# Side-chain requirements for a minibinder against a Lar family restriction alleviation protein

The site on this Lar family restriction alleviation protein from Enterobacterales mixes greasy and charged chemistry. A helix presents aromatic and aliphatic side chains, a strand offers backbone hydrogen bonds, and lysines and an arginine lie among them. A binder has to cover the nonpolar surface while leaving these polar groups either paired or in water.

Target sequence: MNSLTYLEWMKHLPKDDGSYSSCECPACGKKGLSYQYFGFDNGDIGWKVIWCETCKSGVKISRTKILEGASRLIDFQEQERFFETKPELKLIV

Starting design, a 68-residue minibinder: PPEIEVKVEAEKVDGEVLVVIAVYYRGRYFGNFVERVEATDDEEEFRRLVEEIVEEAKEFVREELGLN

Predicted starting complex, target first:
């Protein structure tokens, strides 16, 4: 069971998105966080989800700068499919 | 009661302040906005920065929900 608050979860994250794969999960301590960018139809601003593949805890950040060259899910149906394939994902609010 | 409400939490982390803004629309959780601001001893400047960040987050949500 994940008992961390959103702020406590965020405190353990690196400032650089490229470092998530070497970051330990704030909830379970396992190394390696996954992330996925989601877009809006303009600019380099979108939103993202960061999660642990081991314990499935994670967070949504509703506005983020998307790394240059990074893929993002813009289409609503693609976004729905992403979450449908991850029903165990537990986003902290 | 306002349609868009926020809850703000802030904590100093290594010379910066991590600001988390949880946004709600009519009591329903919309999402969290996260900003890192340089720590400062000027309380008025910090307060103004946080207020600006909060208003930007509210406006973003209004546009996303088509409220403007």

All structures and binding effects here are model predictions, and experiments might show otherwise.

In the starting complex, the binder's first two strands lie against target Y6, L7, M10 and K11 and reach target K15. Its third strand runs along target I61, S62 and R63, and its helix meets target F40 and R63. Each round mutates the incumbent, the best design up to that point, and mutations are carried forward only if the variant outperforms it. Mutated positions always belong to the binder.

## The first strand and the central strand pairing

Round 1 changes E to Y at position 11 and E to H at position 56. The mutations are predicted to compromise affinity severely. Binder E11, in the first strand, rests against target L7 and forms a salt bridge with target K11, while helical E56 only grazes target R63. The variant cannot be placed reliably on the target. Losing acids near basic residues is a plausible cause, though the two effects cannot be separated.

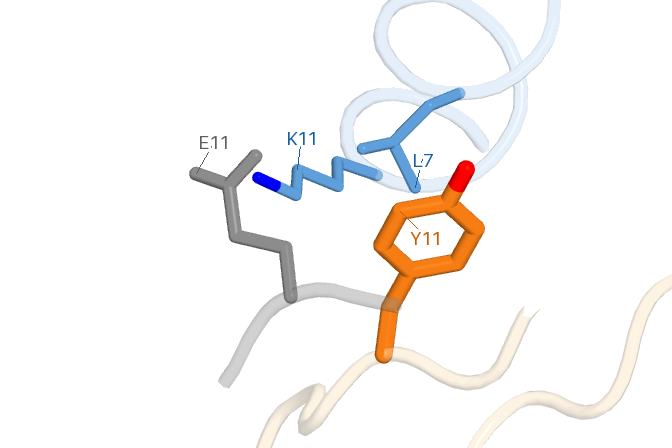
E to Y at position 11 beside target L7 and K11, with the old side chain gray, the new one orange and target residues blue. These views use one predicted model apiece and draw its polar contacts as dashes; the discussion ignores those that don't recur across predictions.

Round 2 changes E to D at position 11 and V to I at position 17. According to the prediction, this variant binds about as well as the incumbent, which stays. The shorter aspartate gives up target L7 but keeps the salt bridge to target K11, and position 17 makes no lasting contact in either form. Charge thus seems to matter more than reach at position 11.

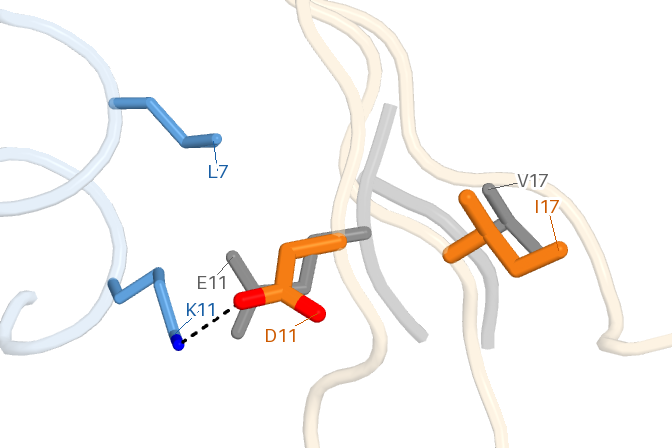
E to D at position 11 and V to I at position 17, with target L7 and K11.

Round 3 changes E to W at position 9 and N to F at position 32. Set against the incumbent, the variant shows far inferior predicted binding. Binder E9 merely brushes target L7, but N32, in the third strand, lies against target Y6 and hydrogen-bonds through its backbone to target S62. No dependable binding mode emerges, so the contacts cannot show which aromatic ring is responsible.

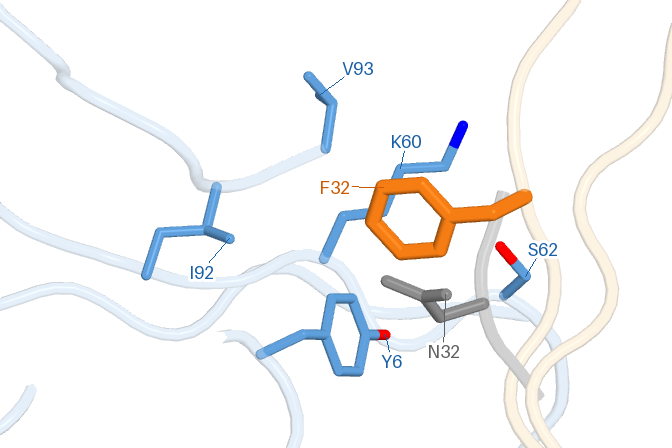
N to F at position 32, with target Y6, K60, S62, I92 and V93.

Round 4 changes E to K at position 35 and A to S at position 57. The pair is predicted to compromise affinity. Binder E35 forms a salt bridge with target R63, whereas lysine finds no stable partner, and neighboring binder V34 loses target I61. Position 57 stays clear of the target throughout, so the charge reversal beside an arginine is the likelier cause.

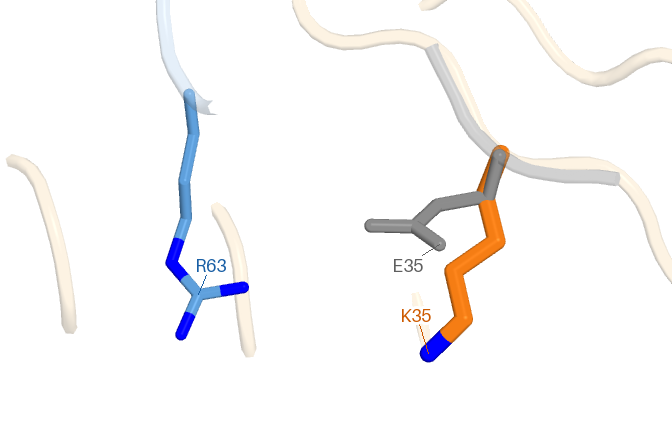
E to K at position 35, with target R63.

Round 5 changes N to V at position 32 and F to Y at position 33. According to the prediction, the variant binds much worse than the incumbent. Binder F33 normally lies against target S62 and R63, directly beside the backbone pairing. With a branched residue at 32 and an added hydroxyl at 33, the complex is too uncertain to show what goes amiss.

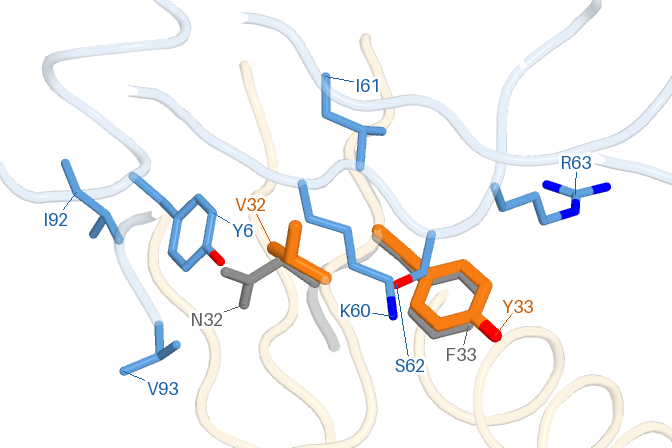
N to V at position 32 and F to Y at position 33, with target Y6, K60, I61, S62, R63, I92 and V93.

Round 6 changes E to D at position 9, V to A at position 13 and G to L at position 31. Its computed binding is far inferior to the incumbent's, and no reliable complex is obtained. Binder V13 had contacted target K11, and G31 had just skimmed target S62. A leucine there may crowd the strand pairing, although the other mutations could contribute.

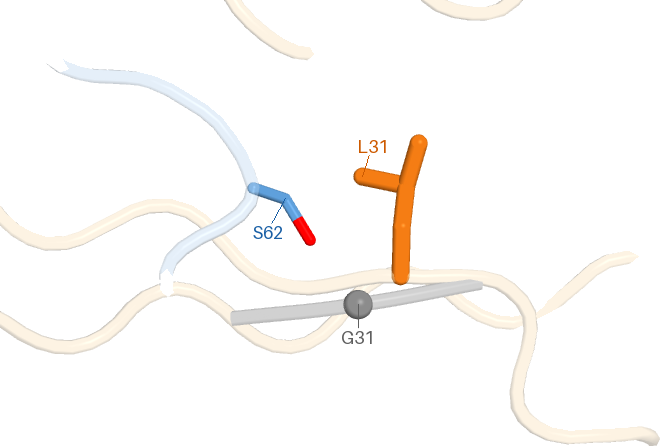
G to L at position 31, with target S62.

## The target helix and the flanking contacts

Round 7 changes L to Y at position 18 and E to R at position 35. The mutations are predicted to weaken binding sharply. Binder L18, in the second strand, nestles among target L7, M10 and K11, where tyrosine may fit poorly. Arginine at 35 puts a positive charge where an acid had paired with target R63. Both explanations are inferences, as the variant's placement is unresolved.

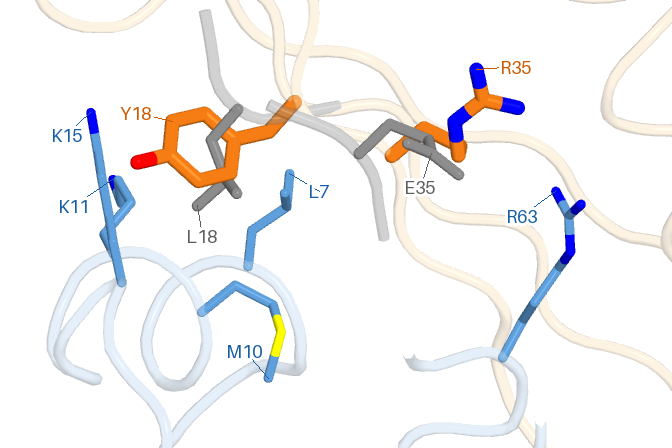
L to Y at position 18 and E to R at position 35, with target L7, M10, K11, K15 and R63.

Round 8 changes E to D at position 11 and N to I at position 32. According to the prediction, the variant binds worse than the incumbent, and its position on the target is uncertain. Because aspartate at 11 is tolerated in round 2, suspicion falls on isoleucine. A more hydrophobic side chain beside target Y6 does not appear to substitute for asparagine.

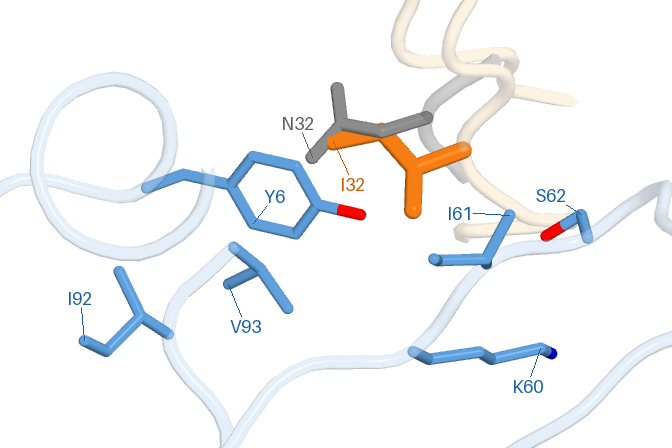
N to I at position 32, with target Y6, K60, I61, S62, I92 and V93.

Round 9 changes Y to H at position 29 and E to Q at position 64. Compared with the incumbent, the variant has superior predicted binding, and both mutations are carried forward. Histidine keeps the third strand's contact with target V93, and glutamine keeps the helix's contact with target F40. A neutral amide may suit that aromatic neighbor better than a carboxylate, but the unchanged contacts do not explain the gain or assign it to either mutation.

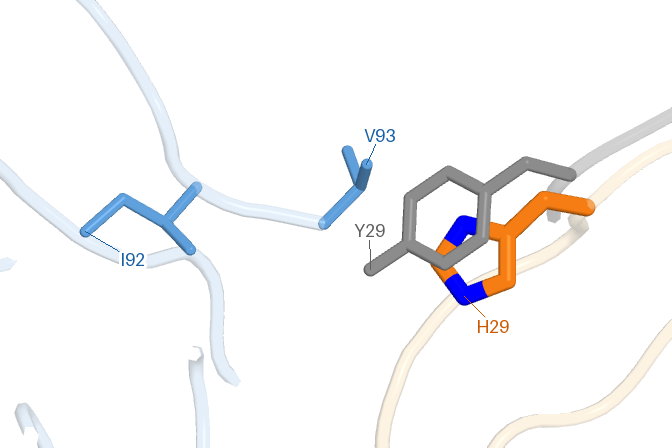
Y to H at position 29, with target I92 and V93.

Round 10 changes E to I at position 9, L to I at position 18 and R to N at position 36. Together they are predicted to compromise affinity. Binder I9 picks up target S3 and I18 keeps leucine's partners, but N36 scarcely reaches target K15, against which arginine had rested. Binder E35 also loses its salt bridge to target R63, and binder F60 leaves target F40. These scattered losses may outweigh the new contact.

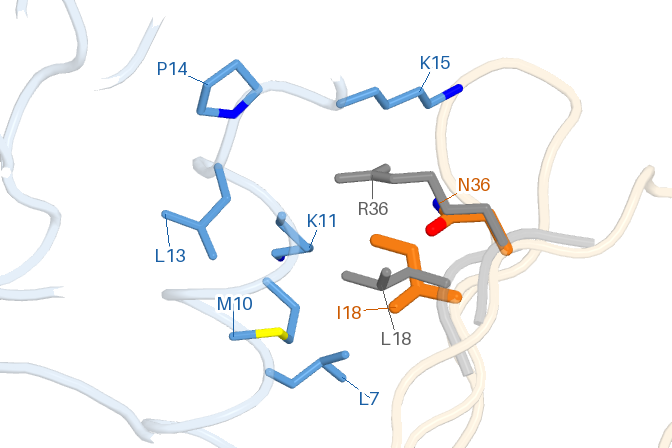
L to I at position 18 and R to N at position 36, with target L7, M10, K11, L13, P14 and K15.

Round 11 changes F to Q at position 30, R to Y at position 36 and E to D at position 56. According to the prediction, the variant binds better than the incumbent and replaces it, with all three mutations retained. Tyrosine keeps the contact with target K15, plausibly covering the lysine's aliphatic stem without arginine's like charge. Positions 30 and 56 remain in only faint contact with target S62 and R63, respectively. No variant isolates any one contribution.

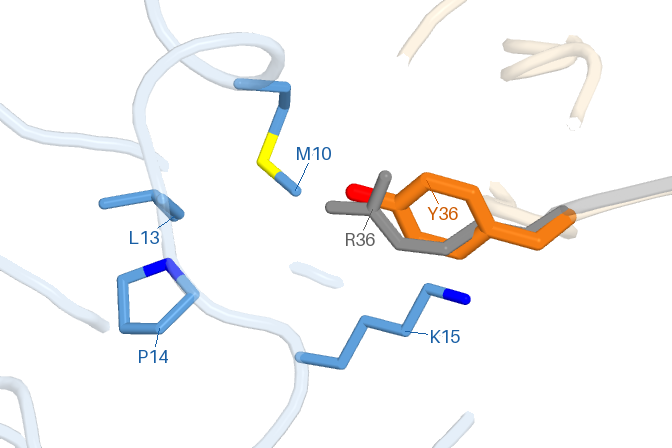
R to Y at position 36, with target M10, L13, P14 and K15.

## The third strand and its neighbors

Round 12 changes Q to S at position 30, F to E at position 33 and V to F at position 34. Against the incumbent, its modelled binding is far inferior. Binder E33 gains a salt bridge to target R63 but loses target S62. Binder F34 keeps target M10 and I61 but loses the contact valine made with target Y6, while position 30 stays peripheral. The new ion pair apparently cannot offset the altered packing.

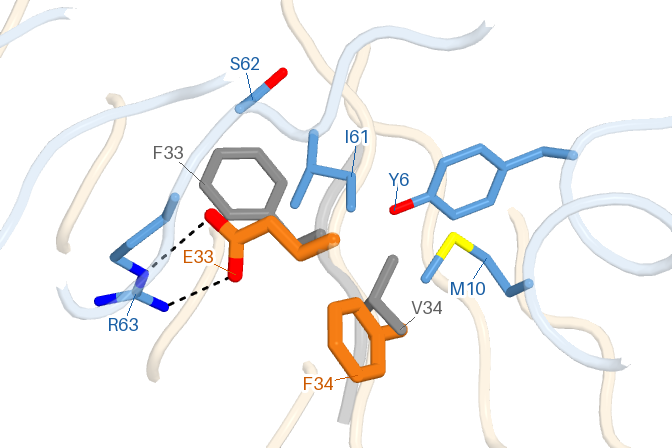
V to F at position 34 and F to E at position 33, with target Y6, M10, I61, S62 and R63.

Round 13 changes V to T at position 13, E to S at position 16 and F to A at position 33. The mutations are predicted to reduce affinity. Binder T13 loses a by now faint contact with target K11, S16 trades a salt bridge with target K15 for a hydrogen bond, and A33 keeps target R63 but not S62.

The interface also rearranges. Target R63 gains backbone hydrogen bonds with binder N32 and V34 and a salt bridge with binder D56. Meanwhile, binder V20 leaves target L7, binder V34 leaves target Y6, and binder N32 loses a hydrogen bond to target S62. The added polar contacts seem not to repay the losses.

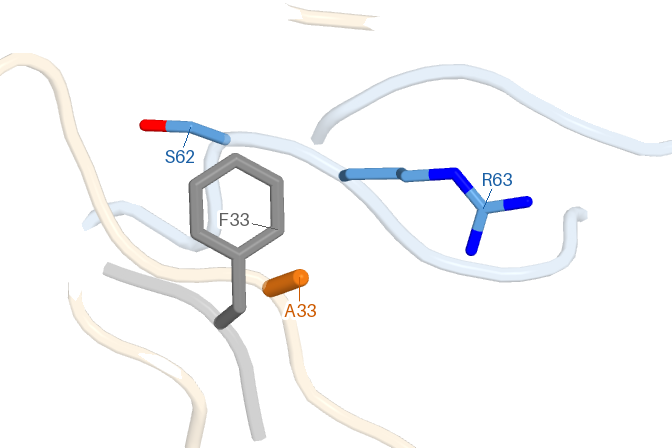
F to A at position 33, with target S62 and R63.

Round 14 changes H to W at position 29, V to F at position 34 and F to A at position 60. According to the prediction, the variant binds far worse than the incumbent, with no trustworthy arrangement on the target. Alanine removes the ring that lay against target F40 and R63. Larger rings arrive beside target V93 and in valine's niche among target Y6, M10 and I61. Any of these could be responsible.

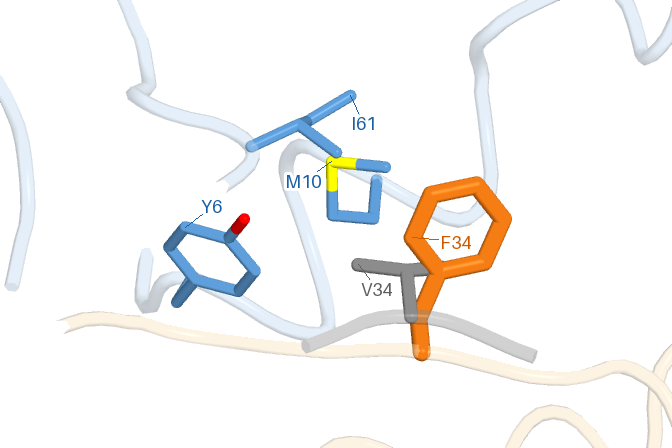
V to F at position 34, with target Y6, M10 and I61.

Round 15 changes L to E at position 18, N to W at position 32 and Q to I at position 64. Set against the incumbent, it shows greatly inferior predicted binding and cannot be positioned with confidence. Glutamate would bring a charge against nonpolar target L7 and M10, and tryptophan would add bulk at the strand pairing. The effect of isoleucine near target F40 cannot be separated from these.

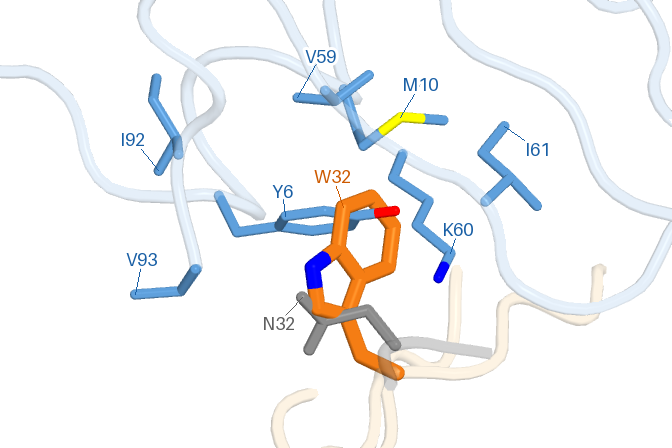
N to W at position 32, with the variant laid onto the earlier design's pose beside target Y6, M10, V59, K60, I61, I92 and V93.

Round 16 changes E to D at position 11, V to M at position 20 and N to M at position 32. The mutations are predicted to compromise affinity heavily. Binder D11 keeps its partners, M20 adds target M10 to target Y6 and L7, and M32 preserves both the Y6 contact and the backbone bonds to target S62. Binder V13 regains target K11, while binder L18 loses target L7. Such modest changes do not account for so large a drop.

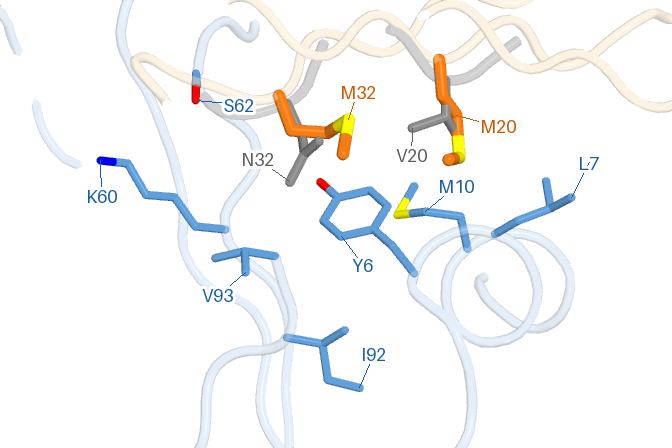
N to M at position 32 and V to M at position 20, with target Y6, L7, M10, K60, S62, I92 and V93.

Round 17 changes E to R at position 16 and N to A at position 32. According to the prediction, the variant binds much worse than the incumbent, and no credible complex forms. Arginine replaces the acid that paired with target K15, inviting repulsion. Alanine cannot plausibly crowd target Y6, so if position 32 contributes here, excess bulk is not the reason.

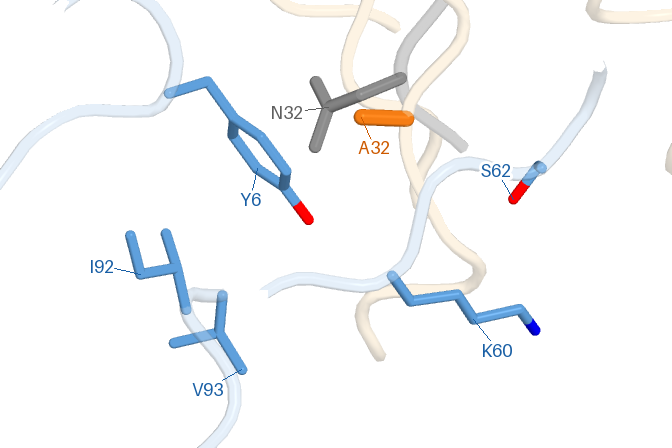
N to A at position 32, with target Y6, K60, S62, I92 and V93.

Round 18 changes V to P at position 13 and F to L at position 33. Its computed binding is far inferior to the incumbent's. Proline still grazes target K11 but may distort the binder's first strand. Leucine, like glutamate and alanine before it, keeps target R63 and loses target S62, and binder F60 comes away from target F40. The phenyl ring may help seat this side of the interface.

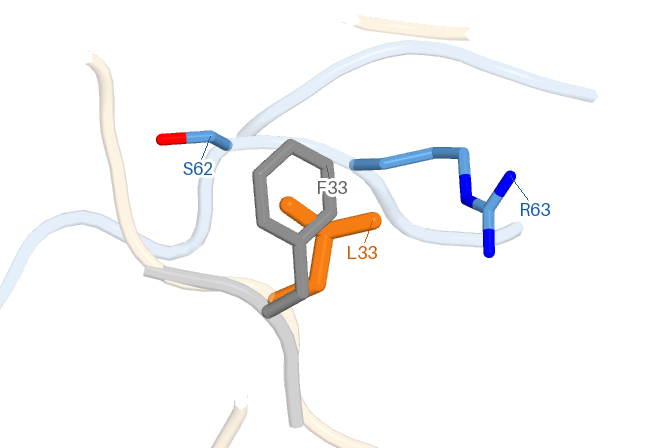
F to L at position 33, with target S62 and R63.

Round 19 changes N to K at position 32 and Q to Y at position 64. The mutations are predicted to cause a large loss of affinity. Binder K32 retains asparagine's contacts and adds a hydrogen bond to the backbone of target V93. However, Y64 makes no lasting contact, and binder F60 also loses target F40. Uncovering that ring may contribute, as may bringing a lysine to an already basic surface.

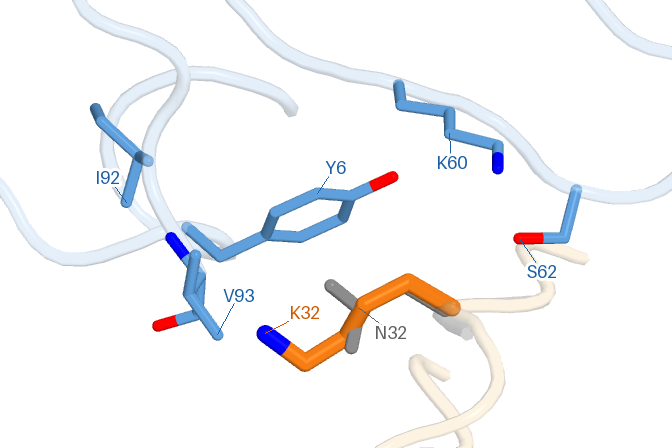
N to K at position 32, with target Y6, K60, S62, I92 and V93.

## The overall interface

The best design is the round 11 variant, which carries H29, Q30, Y36, D56 and Q64. It is predicted to bind far better than the starting design, and its interface is modelled with confidence.

Final sequence: PPEIEVKVEAEKVDGEVLVVIAVYYRGRHQGNFVEYVEATDDEEEFRRLVEEIVEDAKEFVREQLGLN

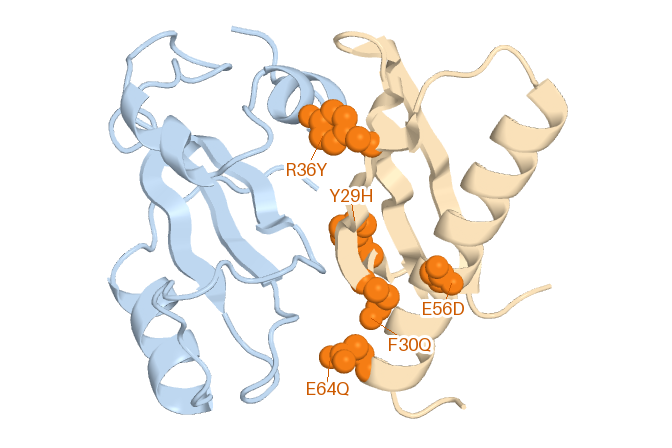
The whole final complex, with the target pale blue, the binder pale orange and the side chains that differ from the start as orange spheres.

The predictions favor compact aliphatic side chains against the target's nonpolar patch: binder L18 and V20 on the helix, and V34 among target Y6, M10 and I61. They favor asparagine at binder position 32, whose backbone pairs with target S62. Every variant replacing it fares worse, although each has other mutations and the reason remains unclear. Binder F33 covers target S62 and R63, and binder F60 covers target F40 and R63.

Around this core, the predictions favor acids at binder positions 11, 16 and 35, facing target K11, K15 and R63, with aspartate tolerated at 11. The improved edges have H29 beside target V93, Y36 against target K15 and neutral Q64 against target F40, though these gains come in groups.

The predictions argue against positive charge opposite the target's basic residues, larger rings at binder positions 18 and 34, and replacing F33. They also disfavor adding a salt bridge or hydrogen bond at the expense of existing nonpolar contacts.